# Fitting a nanobody to a toxin surface of aromatic rings and acids

The site on this toxin poses a mixed chemical problem. Its helices display aromatic and aliphatic side chains among acidic ones, with a short strand alongside. A binder has to cover the greasy parts while leaving each polar group either a partner or access to water.

The toxin sequence, possibly one domain of the protein: MAEYKLTKKAVEDLSKIWDYTFEVWSENQADKYYDMLTSCFQEIANNPDLGKNYAGIFQNLLGFKANRHIVFYRTINENYVEITRILHERMDLKKQILEK

The starting nanobody: QVQLQESGGGLVQPGGSLRLSCAASGFTSSILFQYWVRQAPEKGLEWVSTIIVSSGTTYYKDSVKGRFTVSRDNAKNTLYLQMNSLKPEDAAQYYCAALALISSSLKKYRGQGTQVTVSS

The two are predicted to dock like this:
Amino acid sequence: MAEYKLTKKAVEDLSKIWDYTFEVWSENQADKYYDMLTSCFQEIANNPDLGKNYAGIFQNLLGFKANRHIVFYRTINENYVEITRILHERMDLKKQILEK
Amino acid sequence: QVQLQESGGGLVQPGGSLRLSCAASGFTSSILFQYWVRQAPEKGLEWVSTIIVSSGTTYYKDSVKGRFTVSRDNAKNTLYLQMNSLKPEDAAQYYCAALALISSSLKKYRGQGTQVTVSS
């Protein structure tokens, strides 16, 4: 069974999305958006080829659009992916990904 | 599974202080971040503050910045919310919650809450 992990930055991205959606949307809508994102992580782990190549930003970087966000990831090995960032599609993606 | 237990609620006067605690048990090493939410009578849940377990980074709702401090004792797996300069609008049931990664699944947990009452 394929697995995934989140980097520290991805956890921060996820927490900000949760905080924002909880504050601006109803709890029910925030839960639905959250469930969609977490299902996406598992789909990526099961089939890493789903994402688009973002090598123009960073070598071996893949990205998969989930509603209004792009889930960035890298393949660690055949059974394991690393979720590196979860960024809103309207952000300056290159700047955000290269930021320390 | 993760279990969360809040405590420390009570009655205070405007301008007073309270410190809420949330003890975590179970698969606590799997917790990615914890947060506080609150619910006033006949209102929805309102996000208050978040702390990221691995980094200690904290975030606050604008209306509580400078008055509330979230912290965590990682050795005790206990989340705290120090509430100073309390206002009547802070009166609510306060819940602690956690996001954990267990067996490749992200799981949400929330306690039963503790009541904060602010009255003159």

All structures and binding effects here are computed, with no experimental measurements behind them. Numbering is sequential along each chain and follows no antibody scheme.

At the start, nanobody CDR1 lies over toxin Val11, Ser15 and Trp18, and CDR2 meets the same helix. CDR3 reaches from toxin Tyr4 to the helix bearing Tyr34, while the framework covers toxin Phe22. Each variant is made from the best design so far, the template, and compared with it.

## Variant 1: Leu32Trp/Phe33Tyr/Leu99Met

This combination is predicted to bind far worse. In the template, Leu32 rests on toxin Val11, Phe33 on toxin Ser15 and Trp18, and Leu99 on toxin Leu14 and Tyr34. The larger CDR1 side chains may crowd the helix, but the variant has no reliable bound structure in which to check that. The starting design remains the template.

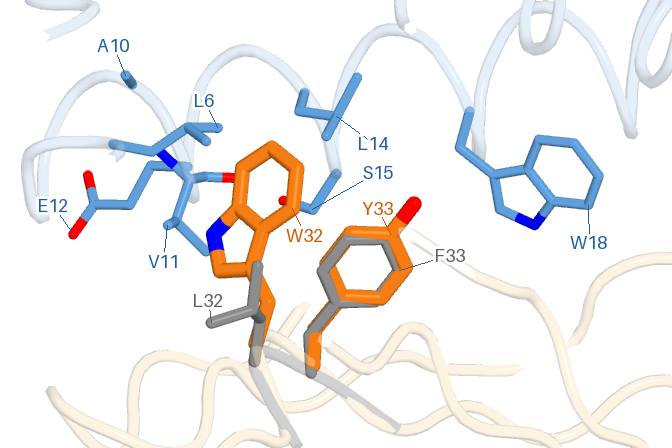
Phe33Tyr/Leu32Trp laid onto the template's pose near toxin Val11, Ser15 and Trp18, with old side chains gray, new ones orange and toxin residues blue. Here and below, any dashes link polar atoms that lie close in one sampled model; the discussion ignores those that don't recur across predictions.

## Variant 2: Leu32Tyr/Ser104Gly/Lys108Arg

The modelled interaction gets stronger with these mutations. In CDR1, Tyr32 keeps leucine's contact with toxin Val11, and also packs against toxin Leu6 and hydrogen bonds to its backbone. In CDR3, Gly104 only grazes the toxin, as serine did. Arg108 repeats lysine's salt bridges to toxin Asp31 and Asp35 and its packing against Trp18 and Tyr34.

Nanobody Phe33, Leu101 and Leu106 also gain contacts with toxin Leu14, Lys5 and Tyr4, respectively. Tyrosine's pairing of a ring with a hydroxyl is a plausible source of the gain, though no mutation is tested alone. All three enter the template.

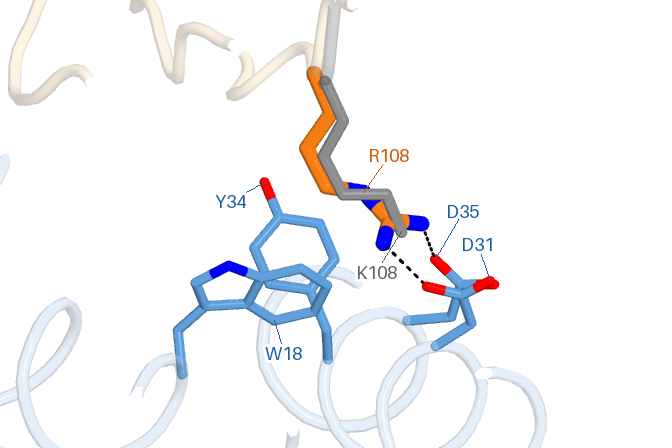
Lys108Arg beside toxin Trp18, Asp31, Tyr34 and Asp35.

## Variant 3: Phe33Pro/Leu101Val/Leu106Gly

This variant ranks far lower and cannot be placed reliably on the toxin. The template's Leu106 packs against toxin Tyr4, Thr38 and Phe41, which glycine has no side chain to do. Valine shortens the reach toward toxin Lys5, and proline removes a CDR1 ring while constraining the backbone. Any of these could contribute, and none is kept.

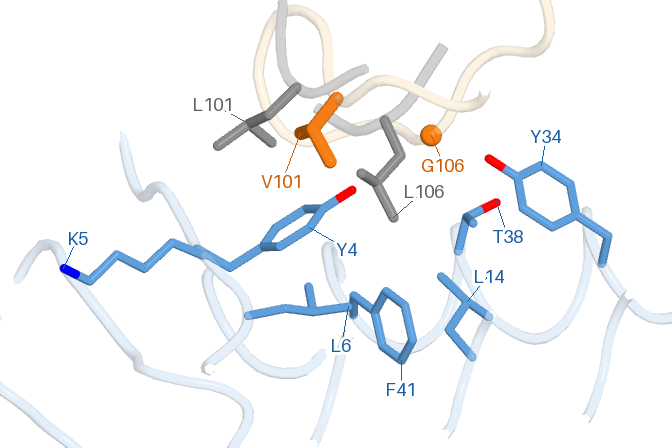
Leu106Gly/Leu101Val laid onto the template's pose near toxin Tyr4, Lys5, Thr38 and Phe41.

## Variant 4: Phe33Glu/Ser55Tyr/Thr57Lys

Together these are expected to hurt badly, and no dependable complex emerges. The template's Ser55 and Thr57, in CDR2, only brush toxin Glu12, whereas its Phe33 covers toxin Leu14, Ser15 and Trp18. The likeliest problem is a carboxylate on that largely nonpolar patch, since stripping water from a charge is costly.

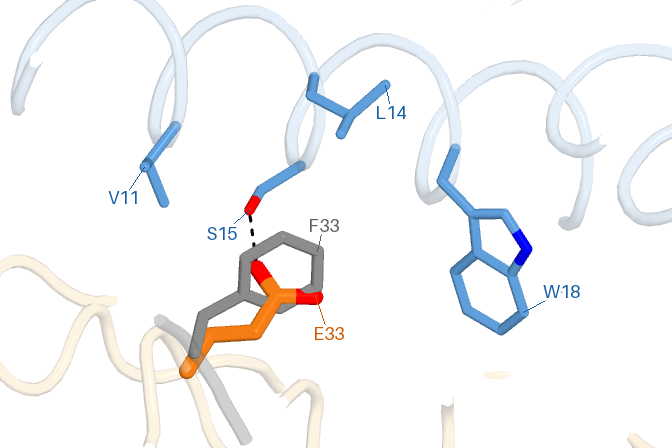
Phe33Glu with toxin Val11, Leu14, Ser15 and Trp18.

## Variant 5: Tyr35Trp/Tyr59Ile/Gly104Ala

The variant comes out behind in the prediction. Nanobody Trp35 packs against toxin Trp18 as tyrosine did, and Ala104 adds a contact with toxin Glu3. In CDR2, however, Ile59 gives up tyrosine's packing against toxin Lys16, and nanobody Leu99 loses toxin Leu14. A flat ring may lie along lysine's hydrocarbon stem better than a short, branched side chain does.

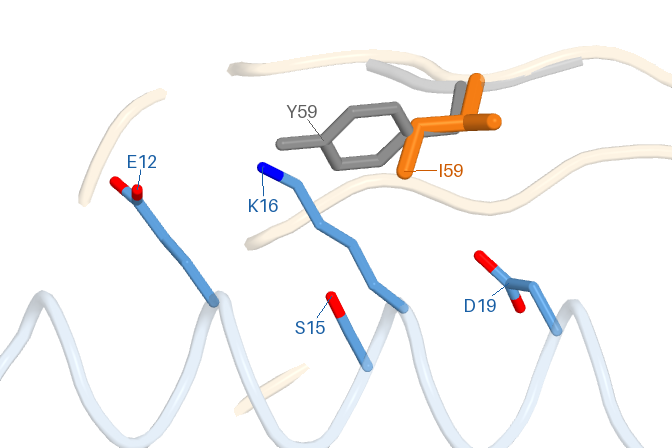
Tyr59Ile near toxin Glu12, Ser15, Lys16 and Asp19.

## Variant 6: Tyr32Leu/Phe33Leu/Arg108Phe

Predicted binding is far worse, with no trustworthy placement of the nanobody. Phe108 cannot form arginine's salt bridges to toxin Asp31 and Asp35, and Leu32 lacks the hydroxyl that reaches toxin Leu6. Leu33 also offers the helix less surface. Greasy side chains seem a poor substitute where the toxin presents polar partners.

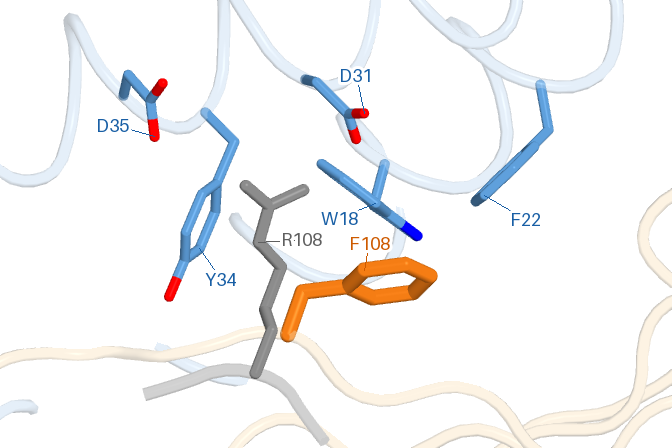
Arg108Phe among toxin Trp18, Phe22, Asp31, Tyr34 and Asp35.

## Variant 7: Tyr32Ala/Phe33Val/Gly104Phe

Here the modelled interaction gets much weaker, and its geometry is unresolved. Both CDR1 rings that cover toxin Leu6, Val11, Leu14 and Trp18 give way to small side chains. Meanwhile, a bulky ring replaces the glycine that skims toxin Tyr4 and Gln42. Lost packing and new crowding are both reasonable guesses.

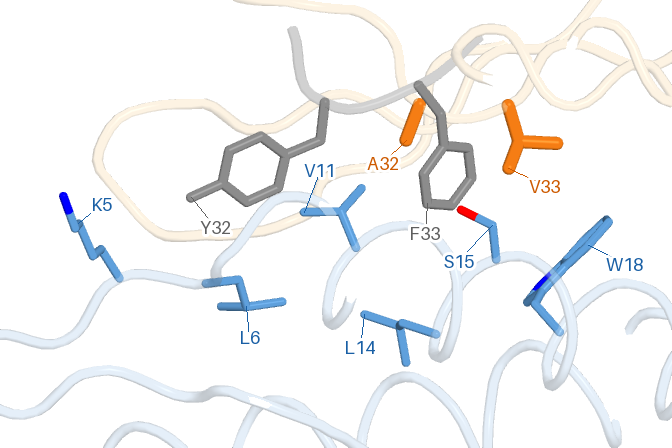
Phe33Val/Tyr32Ala facing toxin Leu6, Val11, Leu14 and Trp18.

## Variant 8: Tyr32Leu/Leu101Ser/Arg108Leu

These mutations rank far below the template and yield no credible binding mode. Nanobody Phe33 is intact this time, so keeping it is not enough. The variant removes the groups that hydrogen bond to toxin Leu6 and pair with Asp31 and Asp35, and trims the side chain lying against toxin Lys5. The losses may add up.

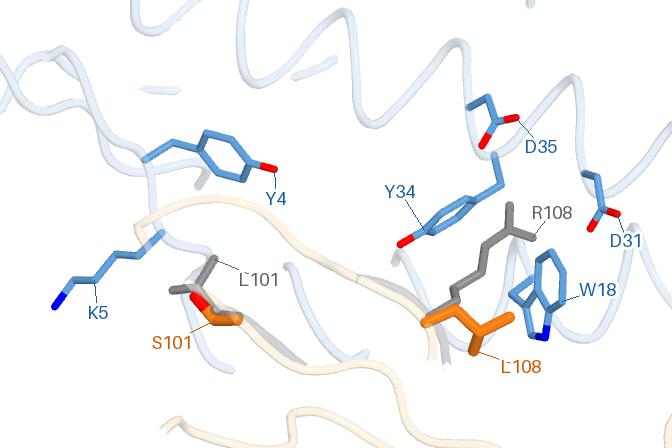
Arg108Leu/Leu101Ser laid onto the template's pose near toxin Lys5, Trp18, Asp31 and Asp35.

## Variant 9: Ile52Tyr/Ser54Phe/Leu101Pro

The prediction puts this set far behind, without settling on a bound arrangement. In the template's CDR2, Ile52 fits against toxin Glu12 and Ser15, and Ser54 just reaches toxin Lys8. Two large rings may not fit there, or Pro101 may distort CDR3 where leucine meets toxin Lys5.

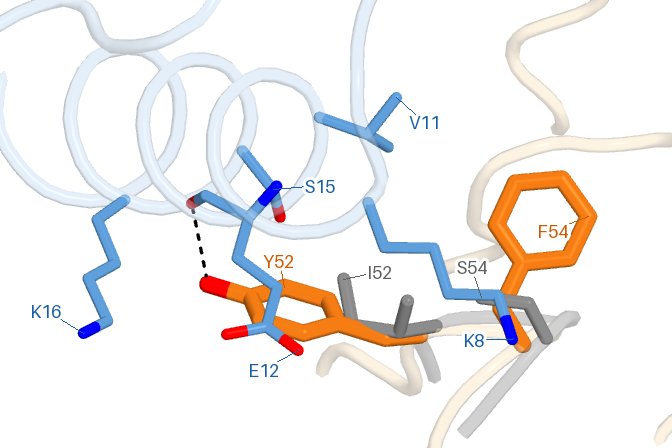
Ile52Tyr/Ser54Phe near toxin Lys8, Glu12 and Ser15.

## Variant 10: Tyr32Met/Thr50Asp/Ser54Gln

This variant is predicted to bind worse. Its Met32 keeps toxin Val11 but loses both interactions with Leu6. In CDR2, Thr50's hydrogen bond to toxin Asp19 is replaced by one from Asp50 to toxin Ser15, leaving two acids close together, where they probably repel.

Nanobody Gln54 does gain packing against toxin Lys8. However, nanobody Phe33 and Leu99 both lose toxin Leu14, and framework Leu45 loses toxin Glu27.

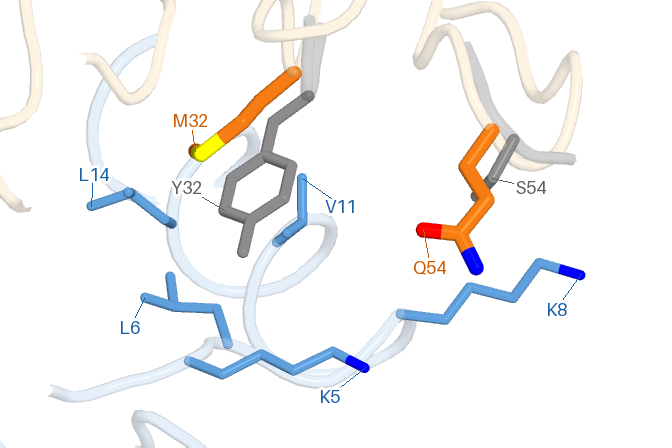
Tyr32Met/Ser54Gln with toxin Leu6, Lys8 and Val11.

## Variant 11: Tyr32Leu/Leu99Phe/Gly104Ser

The modelled interaction weakens. Nanobody Ser104 gains a hydrogen bond to the backbone of toxin Tyr4, and Phe99 trades toxin Leu14 for Trp18 while keeping Tyr34. But nanobody Leu32, Leu101 and Leu106 lose packing against toxin Leu6, Lys5 and Tyr4, respectively, and the bond to Leu6 goes too. One new hydrogen bond apparently does not repay a looser fit along the strand.

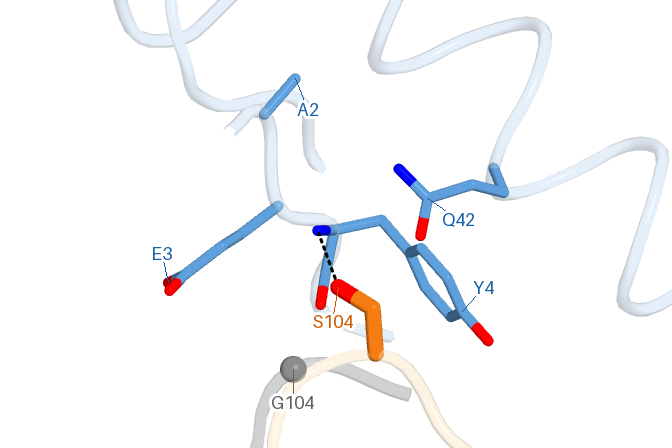
Gly104Ser beside toxin Ala2, Glu3, Tyr4 and Gln42.

## Variant 12: Leu99Asp/Ser105Arg/Arg108Glu

These CDR3 mutations are expected to hurt greatly, and they leave the nanobody's position uncertain. Glu108 would face toxin Asp31 and Asp35 with a like charge, a plausible source of repulsion. Asp99 replaces a nonpolar contact with toxin Leu14 and Tyr34, and Arg105 adds bulk where serine skims toxin Tyr4 and Gln42. This variant cannot separate their effects.

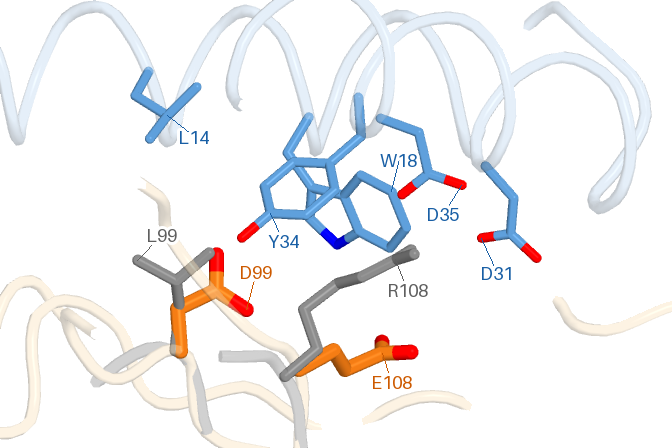
Arg108Glu/Leu99Asp laid onto the template's pose near toxin Leu14, Asp31, Tyr34 and Asp35.

## Variant 13: Ile52Val/Leu99Asp/Arg108Pro

This combination also ranks far lower, with no convincing complex. Pro108 forfeits the salt bridges to toxin Asp31 and Asp35 and may bend CDR3, while Val52 offers less surface to toxin Glu12 and Ser15. Nanobody Asp99 again arrives together with the loss of Arg108, so its own effect stays hidden.

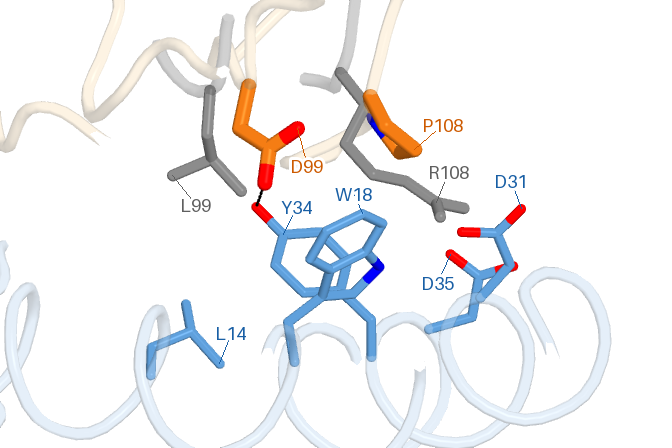
Arg108Pro/Leu99Asp with toxin Leu14, Trp18, Asp31, Tyr34 and Asp35.

## Variant 14: Phe33Asp/Ser54Tyr/Tyr59Thr

Much worse binding is predicted for this set. Nanobody Asp33 hydrogen bonds to toxin Ser15 but gives up the ring's packing against Leu14, Ser15 and Trp18. Its neighbour Tyr32 loses toxin Leu6, and nanobody Thr59 and Leu101 no longer pack against toxin Lys16 and Lys5, respectively.

New contacts from Tyr54 to toxin Lys8 and from Leu106 to toxin Leu6 seem too little to compensate. Phe33 may help position Tyr32 as well as cover the helix.

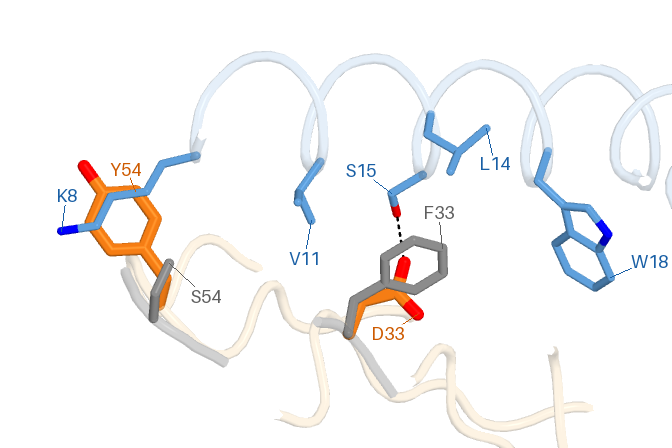
Phe33Asp/Ser54Tyr near toxin Lys8, Leu14, Ser15 and Trp18.

## Variant 15: Thr57Ser/Tyr59Phe/Leu99Asp

This variant comes out ahead in the prediction. Its Asp99 gives up leucine's contact with toxin Leu14, but still packs against toxin Tyr34 and now hydrogen bonds to it. Phe59 keeps the ring contact with toxin Lys16, and Ser57 has no steady partner where threonine brushed toxin Glu12. Elsewhere, nanobody Leu106 gains toxin Leu6 and Phe33 loses toxin Trp18.

A carboxylate suits a tyrosine hydroxyl, which may explain the gain, although the mutations are not separated. The result also suggests that variants 12 and 13 suffer mainly from their other changes. All three mutations join the template.

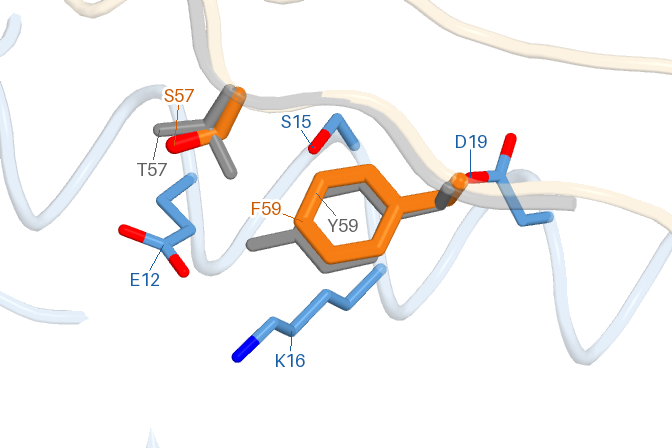
Tyr59Phe/Thr57Ser beside toxin Glu12, Ser15, Lys16 and Asp19.

## Variant 16: Tyr32Phe/Ser54Pro/Leu106Lys

Against the updated template this variant ranks lower, and it sits differently on the toxin. Phe32 leaves toxin Leu6 and Val11 for Leu14, Ser15 and Tyr34. Pro54 meets toxin Val11, where serine had only grazed Lys8.

Nanobody Lys106 forms a salt bridge with toxin Asp35 and keeps Thr38, but loses packing against Tyr4, Leu6 and Phe41 and the backbone hydrogen bond to Tyr4. Releasing both holds on the strand plausibly lets the nanobody shift.

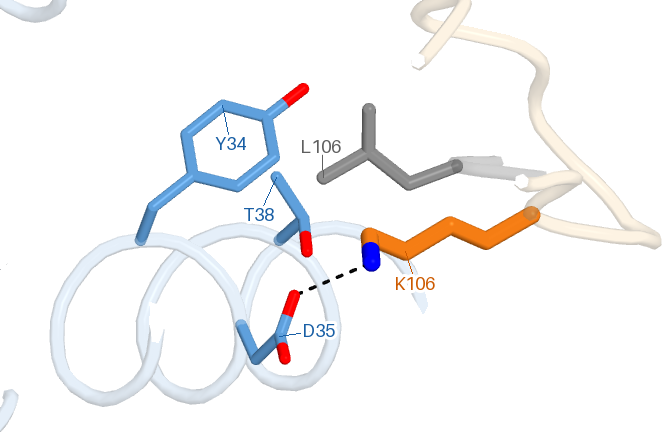
Leu106Lys near toxin Tyr34, Asp35 and Thr38, with the template laid onto the variant's pose.

## Variant 17: Tyr32Leu/Ser57Thr/Asp99Leu

Restoring these three starting residues makes the modelled interaction far weaker. Leu32 still touches toxin Val11 and Leu99 toxin Tyr34, but the hydrogen bonds to toxin Leu6 and Tyr34 disappear. Thr57, like serine, has no lasting contact.

Although nanobody Phe33 regains toxin Trp18, CDR3 loosens along the strand. Gly104 loses its backbone hydrogen bond with toxin Tyr4, Ser105 its packing there, and Leu101 its contact with toxin Lys5. This supports a role for the polar groups at nanobody positions 32 and 99 without dividing the credit. The template stays.

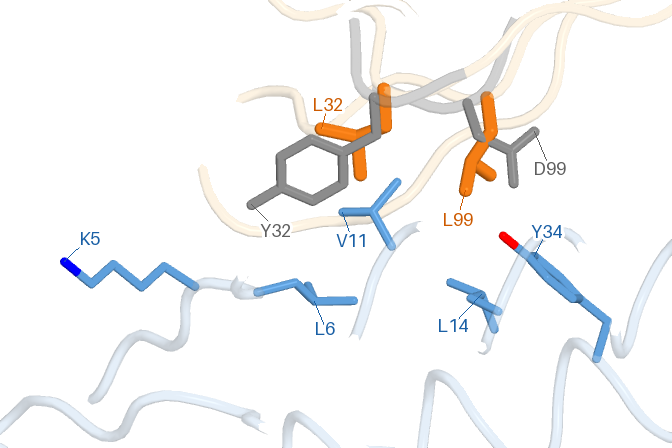
Tyr32Leu/Asp99Leu with toxin Lys5, Leu6, Val11, Leu14 and Tyr34.

## The resulting design: Leu32Tyr/Thr57Ser/Tyr59Phe/Leu99Asp/Ser104Gly/Lys108Arg

The best design is variant 15, which also carries the mutations of variant 2. It is predicted to bind far better than the start, though its modelled interface is only moderately certain.

Its sequence: QVQLQESGGGLVQPGGSLRLSCAASGFTSSIYFQYWVRQAPEKGLEWVSTIIVSSGSTFYKDSVKGRFTVSRDNAKNTLYLQMNSLKPEDAAQYYCAADALISGSLKRYRGQGTQVTVSS

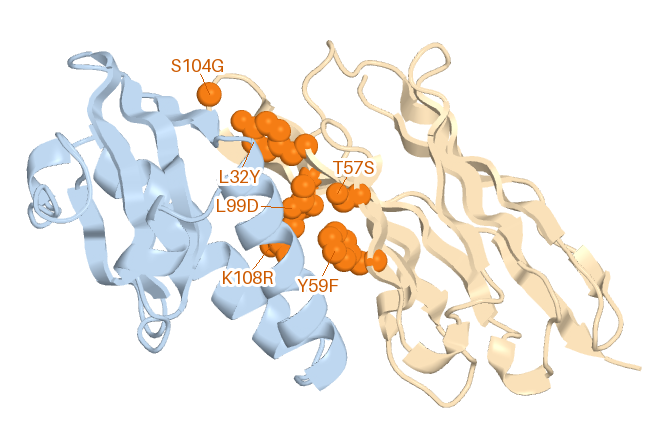
The whole final complex, with the toxin pale blue, the nanobody pale orange and side chains that differ from the start as orange spheres.

## What this toxin wants from a binder

Along the toxin's strand, the predictions favor packing combined with backbone hydrogen bonds. Nanobody Tyr32 supplies both at toxin Leu6. In CDR3, Leu101 lies against toxin Lys5, the small Gly104 bonds to toxin Tyr4, and Leu106 covers toxin Tyr4, Leu6, Thr38 and Phe41.

On the helices, they favor aromatic rings at nanobody positions 33 and 59, over toxin Leu14 and Lys16, respectively. They also favor a positive side chain at 108 for toxin Asp31 and Asp35, and probably a hydrogen bond acceptor at 99 for toxin Tyr34.

The best design retains nanobody Tyr35 against toxin Trp18, and neutral Thr50 bonded to toxin Asp19. Framework Val37, Leu45 and Trp47 surround toxin Phe22, while Lys61 and Arg110 pair with toxin Glu23 and Glu27. No variant tests those framework residues.

The predictions argue against acids at nanobody positions 33, 50 and 108, against losing the charge at 108, and against replacing Tyr32, Phe33 or Leu106. Because every variant changes three residues, each of these preferences is an inference. Overall, the designs that rank higher add polar partners while keeping the existing salt bridges and the hold on the strand.